# Design review: a three-helix minibinder against a bacterial ChbG/HpnK family deacetylase

The target was a ChbG/HpnK family deacetylase from Bacteria, possibly a single domain of the full protein.

Target sequence: MLIVTIDLDWACEPAIDYTLRVMEELQVPVTVFATHHSAAVESRAENLEVGLHPYFGGNDSSHGSTIQQVVEHVMGIPHNLKAFRCHRFAGSNETDTAMLDAGMTISSNVCTDLEMIPPFRNRSGLLEVPIFMEDGGYLHRGHSLRGTSQLNRALQADGIKVLLLHPMHFALNTPHFDFMVNIKKRLSRTEWTGLSSRTLQDLRWHERGIADLLIDILKQTRNADFATVGDITAAAGAAPSQTLTFRRRA

Starting binder sequence: SDEEKIKEIIDKIVREYAPILDLEIQKNLNFVFEEVLKEVRKQGFKVDQDDLYDELMIIEAKVREEQ

Modelled complex:
């Protein structure tokens, strides 16, 4: 089962729109974790799963400098799924409690390198949905843009595989980690959020990049093998008490 | 320059922890990031956290390649 998730990370509207249009063309259902009000996301609200992407970053966070301020900010963003993923996975027991108290029930904050971990209940009471593959992390580790044997084996195996992609990596077709870092160094936060379609086209990598790999994975996956964060967590919530009893000889 | 001093701080801290922590594990990288941020602020530098995190990732990858 392949679960496609998207962290907006304050990406410009053209990148978000491009990413969502490609998913629609491929008939891939997605879960979005929103950092802000996005017209591209909100215009699709009836057919799009939307959770929250809080930034617990102190004074540097546009969401607020305290845990309470961040929670109040993100709870005001349009969403239809009680799920959150912290920016840079920077959560704690305290932020988990604050998000739970605000009504969130699902956390997606355990990032792996190509490991299939099923959803589990964490000690704060949140249902954790681990991340199998994150585009930035895949690039940072230097994994091949043609895939790896580990990736290919996991994609063929039974189990839940959560993909995390970012609209800017997808729209720019990032070929390596330094490419995106160099672009970020040239832009203010306002410029980043305000990039035009034409500027994205001018910046886009034209050879093989991360978007090509992601699209290859999506095209190789049967439509019946896609699900969303909401789909897999609704099933877990609907059957909360399977007791496994083992008989032992004394 | 401030940028070079910040890079020196990152390099020093990465080399301190890399022998005892697997920095490819996200939780360990986040721990090292908090140590870097603390030292950068202690020395009076103003820095954007995402930019600092990106620089940490570049330097960590470079140190790992030396191994």
């Amino acid at each position: 089962m392949l679960i496609v998730t998207i962290d907006l990370d304050w990406a410009c509207e053209p990148a978000i729109d491009y990413t969502l249009r490609v998913m629609e063309e491929l008939q891939v259902p997605v879960t979005v974790f929103a950092t802000h009000h996005s017209a591209a996301v909100e215009s699709r609200a009836e057919n799009l799963e939307v959770g929250l992407h809080p930034y617990f970053g102190g004074n540097d966070s546009s969401h607020g400098s305290t845990i309470q301020q961040v929670v109040e900010h993100v709870m005001g963003i349009p969403h239809n799924l009680k799920a959150f993923r912290c920016h840079r996975f920077a959560g704690s027991n305290e932020t988990d409690t604050a998000m739970l108290d605000a009504g969130m029930t699902i956390s997606s904050n355990v990032c792996t390198d190509l490991e299939m971990i099923p959803p589990f209940r964490n000690r704060s009471g949140l249902l954790e949905v681990p991340i199998f593959m994150e585009d930035g992390g895949y690039l940072h580790r230097g994994h091949s843009l043609r895939g790896t044997s580990q990736l290919n084996r996991a994609l063929q195996a039974d189990g839940i595989k959560v993909l995390l992609l970012h609209p800017m990596h997808f729209a720019l077709n990032t070929p390596h980690f330094d490419f995106m870092v160099n672009i970020k160094k040239r832009l203010s936060r306002t410029e980043w959020t305000g990039l035009s379609s034409r500027t994205l086209q001018d910046l886009r990598w034209h050879e093989r990049g991360i978007a090509d790999l992601l699209i290859d994975i999506l095209k190789q996956t049967r439509n019946a093998d896609f699900a969303t964060v909401g789909d897999i967590t609704a099933a877990a919530g609907a059957a909360p008490s399977q007791t496994l009893t083992f008989r032992r000889r004394a | 320059s401030d940028e070079e001093k910040i890079k020196e701080i990152i390099d020093k801290i990465v080399r301190e922890y890399a022998p005892i922590l697997d920095l490819e594990i996200q939780k360990n990288l986040n721990f090292v990031f908090e140590e870097v941020l603390k030292e950068v602020r202690k020395q009076g530098f103003k820095v954007d956290q995402d930019d600092l995190y990106d620089e940490l990732m570049i330097i960590e990858a470079k140190v790992r390649e030396e191994q």

Every structure and outcome below was computed, not measured, so real binding could differ from what the models predicted.

## 1. D51A

The first mutant carried the replacement D51A, on the binder's third helix. In the reference, which was the starting design, D51 formed a salt bridge with the target's R189.

The predicted effect of D51A on target engagement was a reduction relative to the reference, which stayed as it was. The model did not place A51 reliably, so its contacts could not be read. Alanine has no charge, and the likely reason was the loss of the acid's attraction to R189.

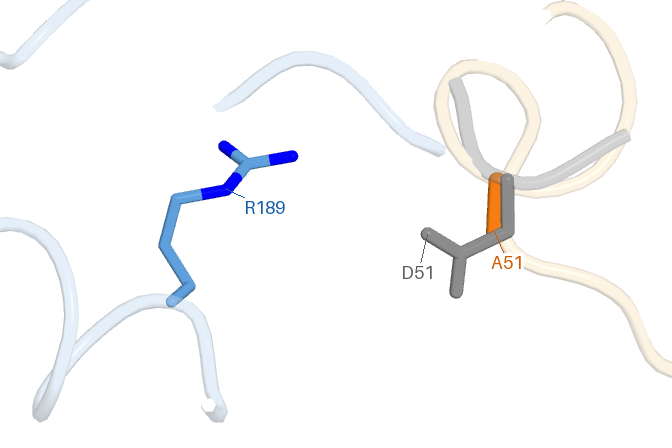
Close-up of D51A beside target residue R189, with the old side chain in gray, the new one in orange and the target in blue. Here and below, any dashes link polar atoms that lie close in one sampled model; the text counts only contacts that most of the models share.

## 2. M57D

The replacement M57D was further along the third helix. M57 lay against H140 and F177 of the target, and its backbone also hydrogen-bonded to H140.

Set against the reference, the M57D mutant was predicted to be a far weaker binder of the target, and it was dropped. D57 had no dependable position in the model. The probable cause was a charged, water-loving side chain replacing a greasy one beside the aromatic ring of F177.

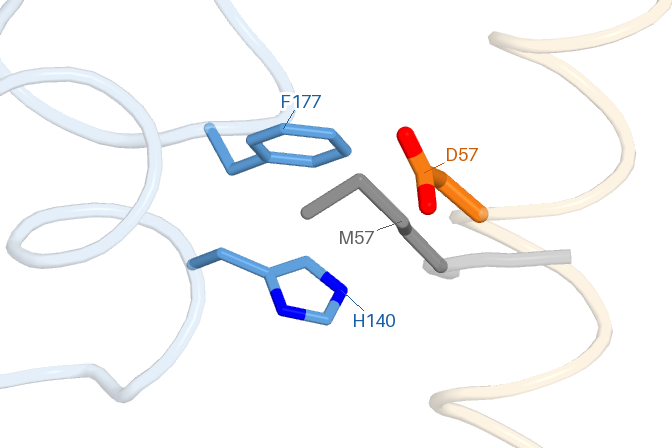
Close-up of M57D with target residues H140 and F177.

## 3. D50N

D50N changed an acid near the start of the third helix to its uncharged amide, which is almost the same size. D50 hydrogen-bonded to the target's H87 and formed salt bridges with R88 and R189.

The binding call for D50N was strongly weakened relative to the reference, again as a prediction, and the reference was kept. The placement of N50 was too uncertain to list contacts. Since the two side chains are so close in size, the lost negative charge facing two arginines was the likeliest explanation.

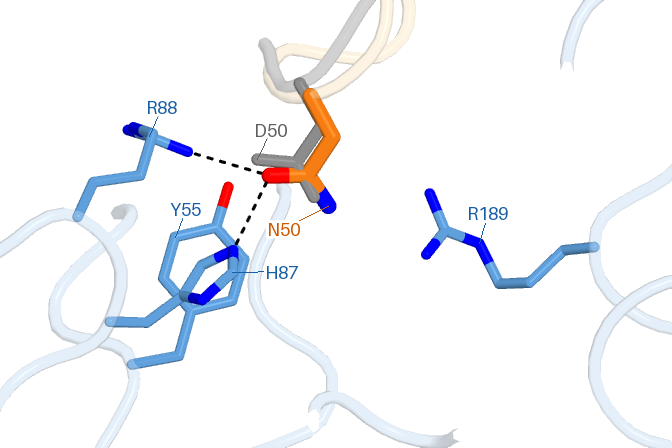
Close-up of D50N with target residues Y55, H87, R88 and R189.

## 4. E24Q

E24Q was in the loop between the binder's first and second helices. Here too an acid became its amide. E24 met the target's R141 through a backbone hydrogen bond, which did not involve its side chain.

Put simply, E24Q was predicted to make this binder stick to the target more tightly. It was carried forward, so the reference now had Q24. The backbone hydrogen bond to R141 remained. Elsewhere, the binder's E60 gained a hydrogen bond to H140, and R64 gained one to the backbone of H140. The benefit may have come from those new contacts, though the model did not show why they followed from a change at position 24.

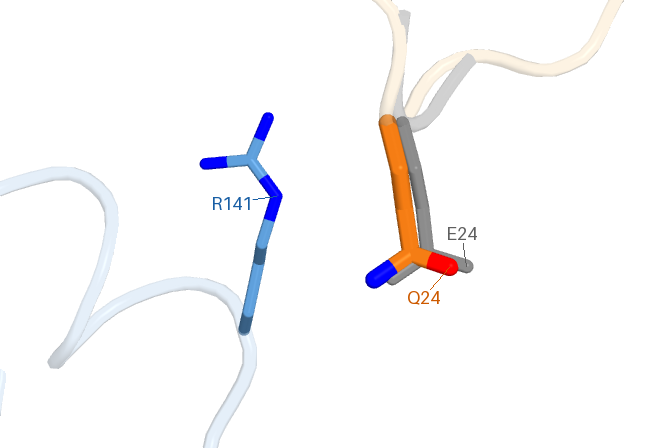
Close-up of E24Q with target residue R141.

## 5. E60F

The replacement E60F fell near the end of the third helix, where E60 now hydrogen-bonded to the target's H140. It exchanged a charged side chain for a large aromatic one.

Following E60F, the complex with the target was predicted to be less stable, and the reference did not change. F60 did lie against H140, but the hydrogen bond was gone, as was one from the binder's N30 to the backbone of R88. Phenylalanine's side chain cannot hydrogen-bond as glutamate's does, so packing alone probably did not make up for the lost polar contact.

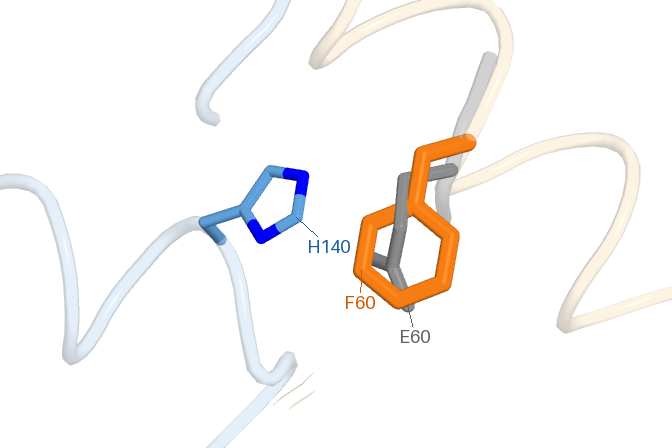
Close-up of E60F with target residue H140.

## 6. Q49L

Q49L was at the start of the third helix. Q49 was a busy residue: it hydrogen-bonded to the backbone of G57 and to D60 and R88, and it also packed against D60, all on the target.

The predicted effect of Q49L on target engagement was a large reduction relative to the reference, which was retained. L49 could not be placed with confidence. Leucine is similar in bulk but its side chain cannot hydrogen-bond, which probably left these polar partners unsatisfied.

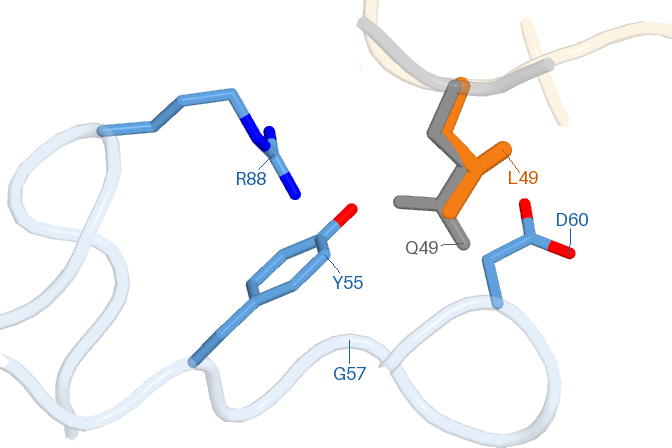
Close-up of Q49L with target residues Y55, G57, D60 and R88.

## 7. F33Q

With F33Q, the change moved to the second helix. F33 rested its aromatic ring on the target's R88.

Set against the reference, the F33Q mutant was predicted to be a much weaker binder of the target, so F33 stayed. Q33 made only slight contact with R88, and the hydrogen bond from N30 to the backbone of R88 disappeared as well. A likely reason was the loss of the broad aromatic surface that had covered the arginine.

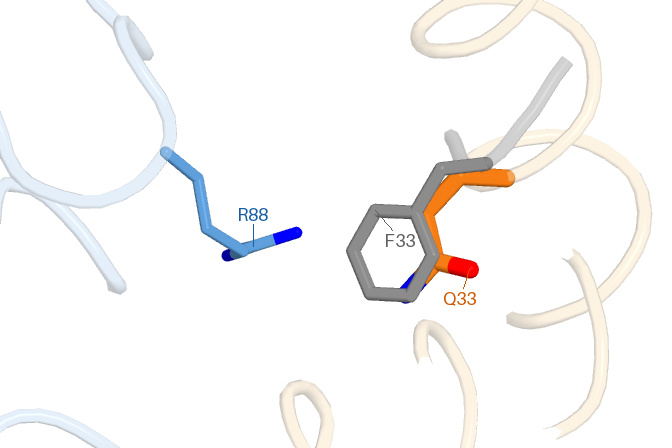
Close-up of F33Q with target residue R88.

## 8. L29F

L29F was also on the second helix. L29 had no lasting contact with the target, and the replacement put a larger, aromatic side chain in its place.

The binding call for L29F was improved relative to the reference, as computed, and the replacement was carried forward. The reference now had both Q24 and F29. F29 packed on the target's H140, and the binder's Q26 gained contact with C111, while I58 lost its packing on F177. The gain plausibly came from an aromatic side chain reaching a histidine that leucine had not used.

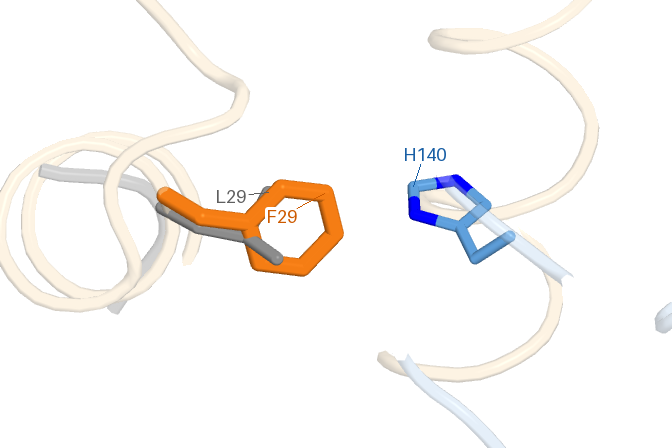
Close-up of L29F with target residue H140.

## 9. I58V

I58V trimmed one carbon from a side chain on the third helix. In the reference, I58 packed on the target's V181.

Put simply, I58V was predicted to make this binder stick to the target just as before, so it was not adopted. V58 packed on both F177 and V181. The two side chains are both greasy and branched, which probably explains why the site accepted either.

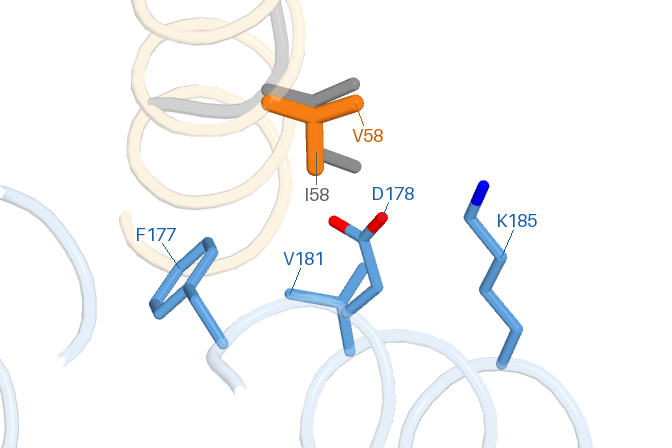
Close-up of I58V with target residues F177, D178, V181 and K185.

## 10. L56F

The replacement L56F enlarged a greasy side chain on the third helix. L56 had no steady contact with the target.

Following L56F, the complex with the target was predicted to be less stable, and L56 was kept. F56 did not make a steady contact either, so the interface offered no explanation for the loss.

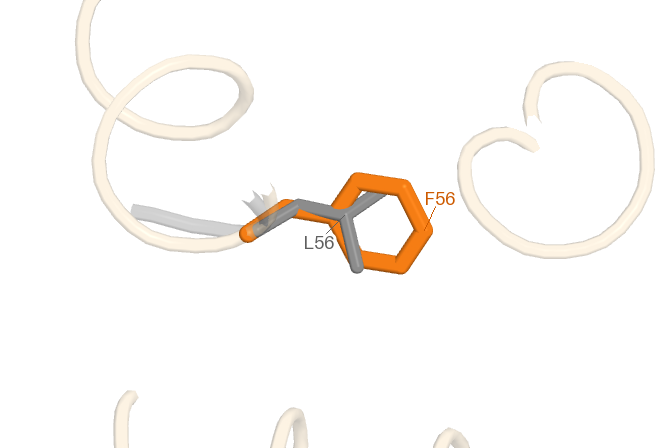
Close-up of L56F, where no target residue is close enough to be drawn.

## 11. D50T

D50T returned to position 50, this time with a small, uncharged side chain that can still hydrogen-bond. In the current reference, D50 hydrogen-bonded to the target's H87 and formed a salt bridge with R88.

The predicted effect of D50T on target engagement was a large reduction relative to the reference, which remained in place. T50 had no reliable position. As with D50N, some polarity survived but the negative charge did not, and its loss beside R88 was the likely reason.

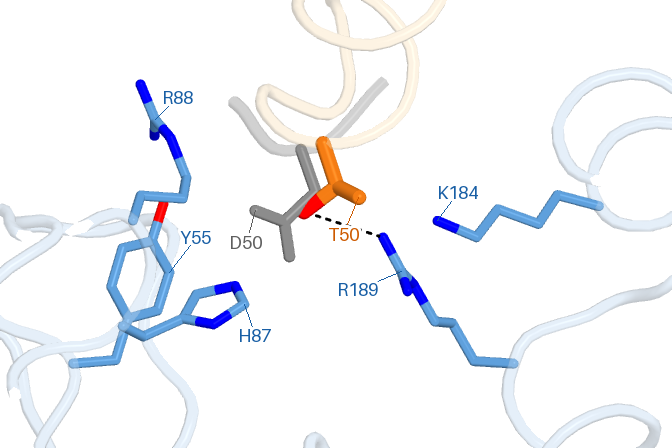
Close-up of D50T with target residues Y55, H87, R88, K184 and R189.

## 12. D48E

D48E was in the loop just before the third helix. It kept the negative charge but lengthened the side chain by one carbon. D48 formed a salt bridge with the target's R189.

Set against the reference, the D48E mutant was predicted to be a far weaker binder of the target, and D48 was kept. E48 made no steady contact, and Q26 lost its packing on C111. With the charge unchanged, the extra length was the likely problem.

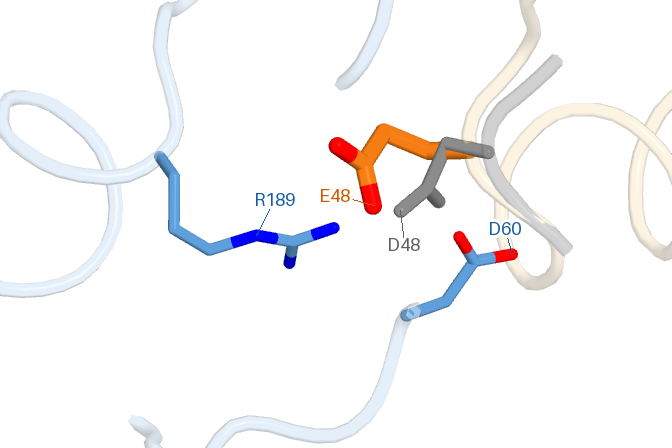
Close-up of D48E with target residues D60 and R189.

## 13. Q24G

Q24G revisited position 24 and removed the side chain altogether. Q24 held the target's R141 through a backbone hydrogen bond.

The binding call for Q24G was unchanged relative to the reference, by prediction, and Q24 was retained. G24 had only marginal contact with R141. Elsewhere, I58 regained packing on F177 and E60 formed a salt bridge with R141, while R64 came close to R141, a pairing of like charges. The new contacts may have offset the lost one.

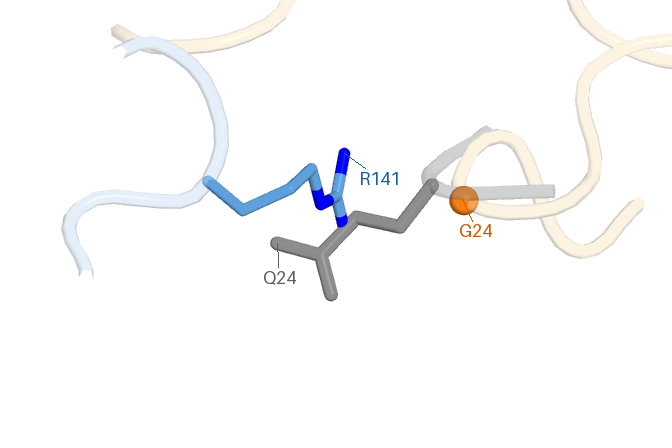
Close-up of Q24G with target residue R141.

## 14. E60N

E60N offered position 60 a shorter, uncharged side chain that was still polar. E60 hydrogen-bonded to the target's H140.

Put simply, E60N was predicted to make this binder stick to the target less tightly, so the reference kept E60. N60 hardly reached H140, although I58 gained packing on F177. The shorter side chain probably could not sustain the contact that glutamate had made.

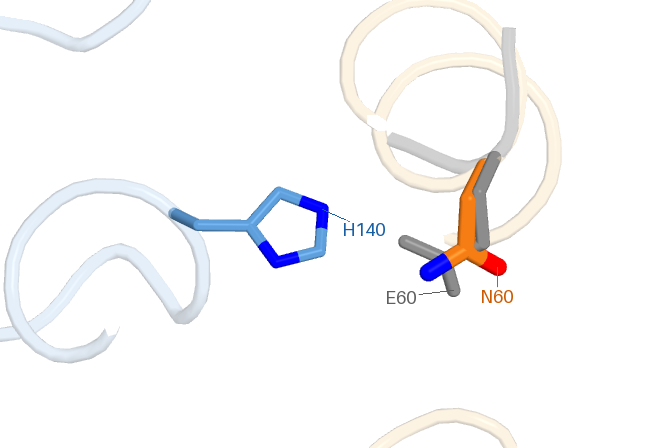
Close-up of E60N with target residue H140.

## 15. D50L

D50L put a greasy side chain at position 50, where D50 hydrogen-bonded to the target's H87 and formed a salt bridge with R88.

Following D50L, the complex with the target was predicted to be much less stable, and D50 stayed. L50 was not placed with confidence. Leucine offers neither charge nor hydrogen bonding, so it probably left R88 and H87 without a partner.

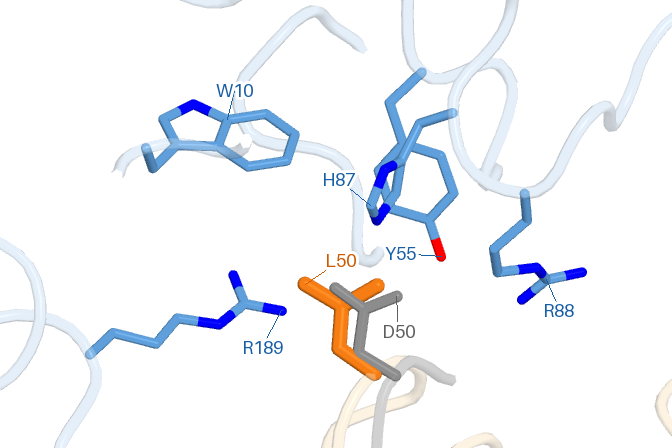
Close-up of D50L with target residues W10, Y55, H87, R88 and R189.

## 16. V47R

V47R was in the loop before the third helix and replaced a small greasy side chain with a long, positively charged one. V47 only grazed the target's D60.

The predicted effect of V47R on target engagement was a reduction relative to the reference, which was left unchanged. R47 also only grazed D60. Opposite charges might have been expected to attract here, but no firm contact formed, and the contacts did not explain the loss.

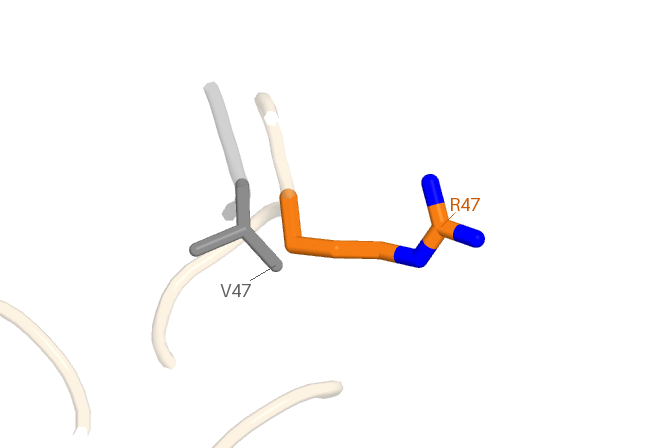
Close-up of V47R, where no target residue is close enough to be drawn.

## The final design

The best design overall was the start plus E24Q + L29F, predicted to bind far more strongly than the starting design.

Final binder sequence: SDEEKIKEIIDKIVREYAPILDLQIQKNFNFVFEEVLKEVRKQGFKVDQDDLYDELMIIEAKVREEQ

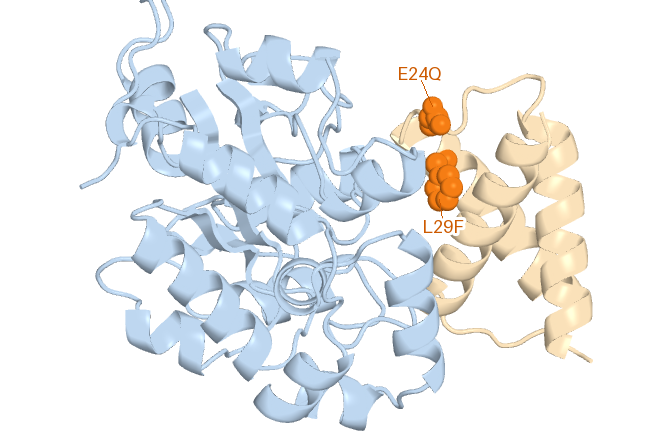
The whole final complex, with the target in pale blue, the binder in pale orange and the side chains that differ from the start as orange spheres.

## What this target wants from a binder

The predictions favored an acidic, polar patch at the start of the third helix, facing the target's arginines. Position 50 called for aspartate: an amide, a small polar side chain and a greasy one all fared far worse. Position 48 favored aspartate too, and glutamate's equal charge did not rescue it. D51 also appeared useful, though only alanine was tested there. Q49 needed its hydrogen-bonding side chain beside G57, D60 and R88, at least when compared with leucine.

Further along that helix, the predictions favored greasy contact. M57 should not become an acid, while position 58 accepted isoleucine or valine near V181 and F177. At position 60, glutamate did better than phenylalanine or asparagine, which suggests that both its polarity and its reach matter near H140.

On the second helix, aromatic side chains were favored: F29 against H140 and F33 against R88, although the F33 contact does not stand out in the final model. Position 24 preferred glutamine to glutamate, yet glycine did equally well, so that side chain itself may matter little.

The main things to avoid are removing the acids that face R88 and R189, lengthening D48, and placing charge where M57 sits. Caution is also sensible at L56 and V47, where the changes tried were predicted to weaken binding for reasons the contacts do not reveal.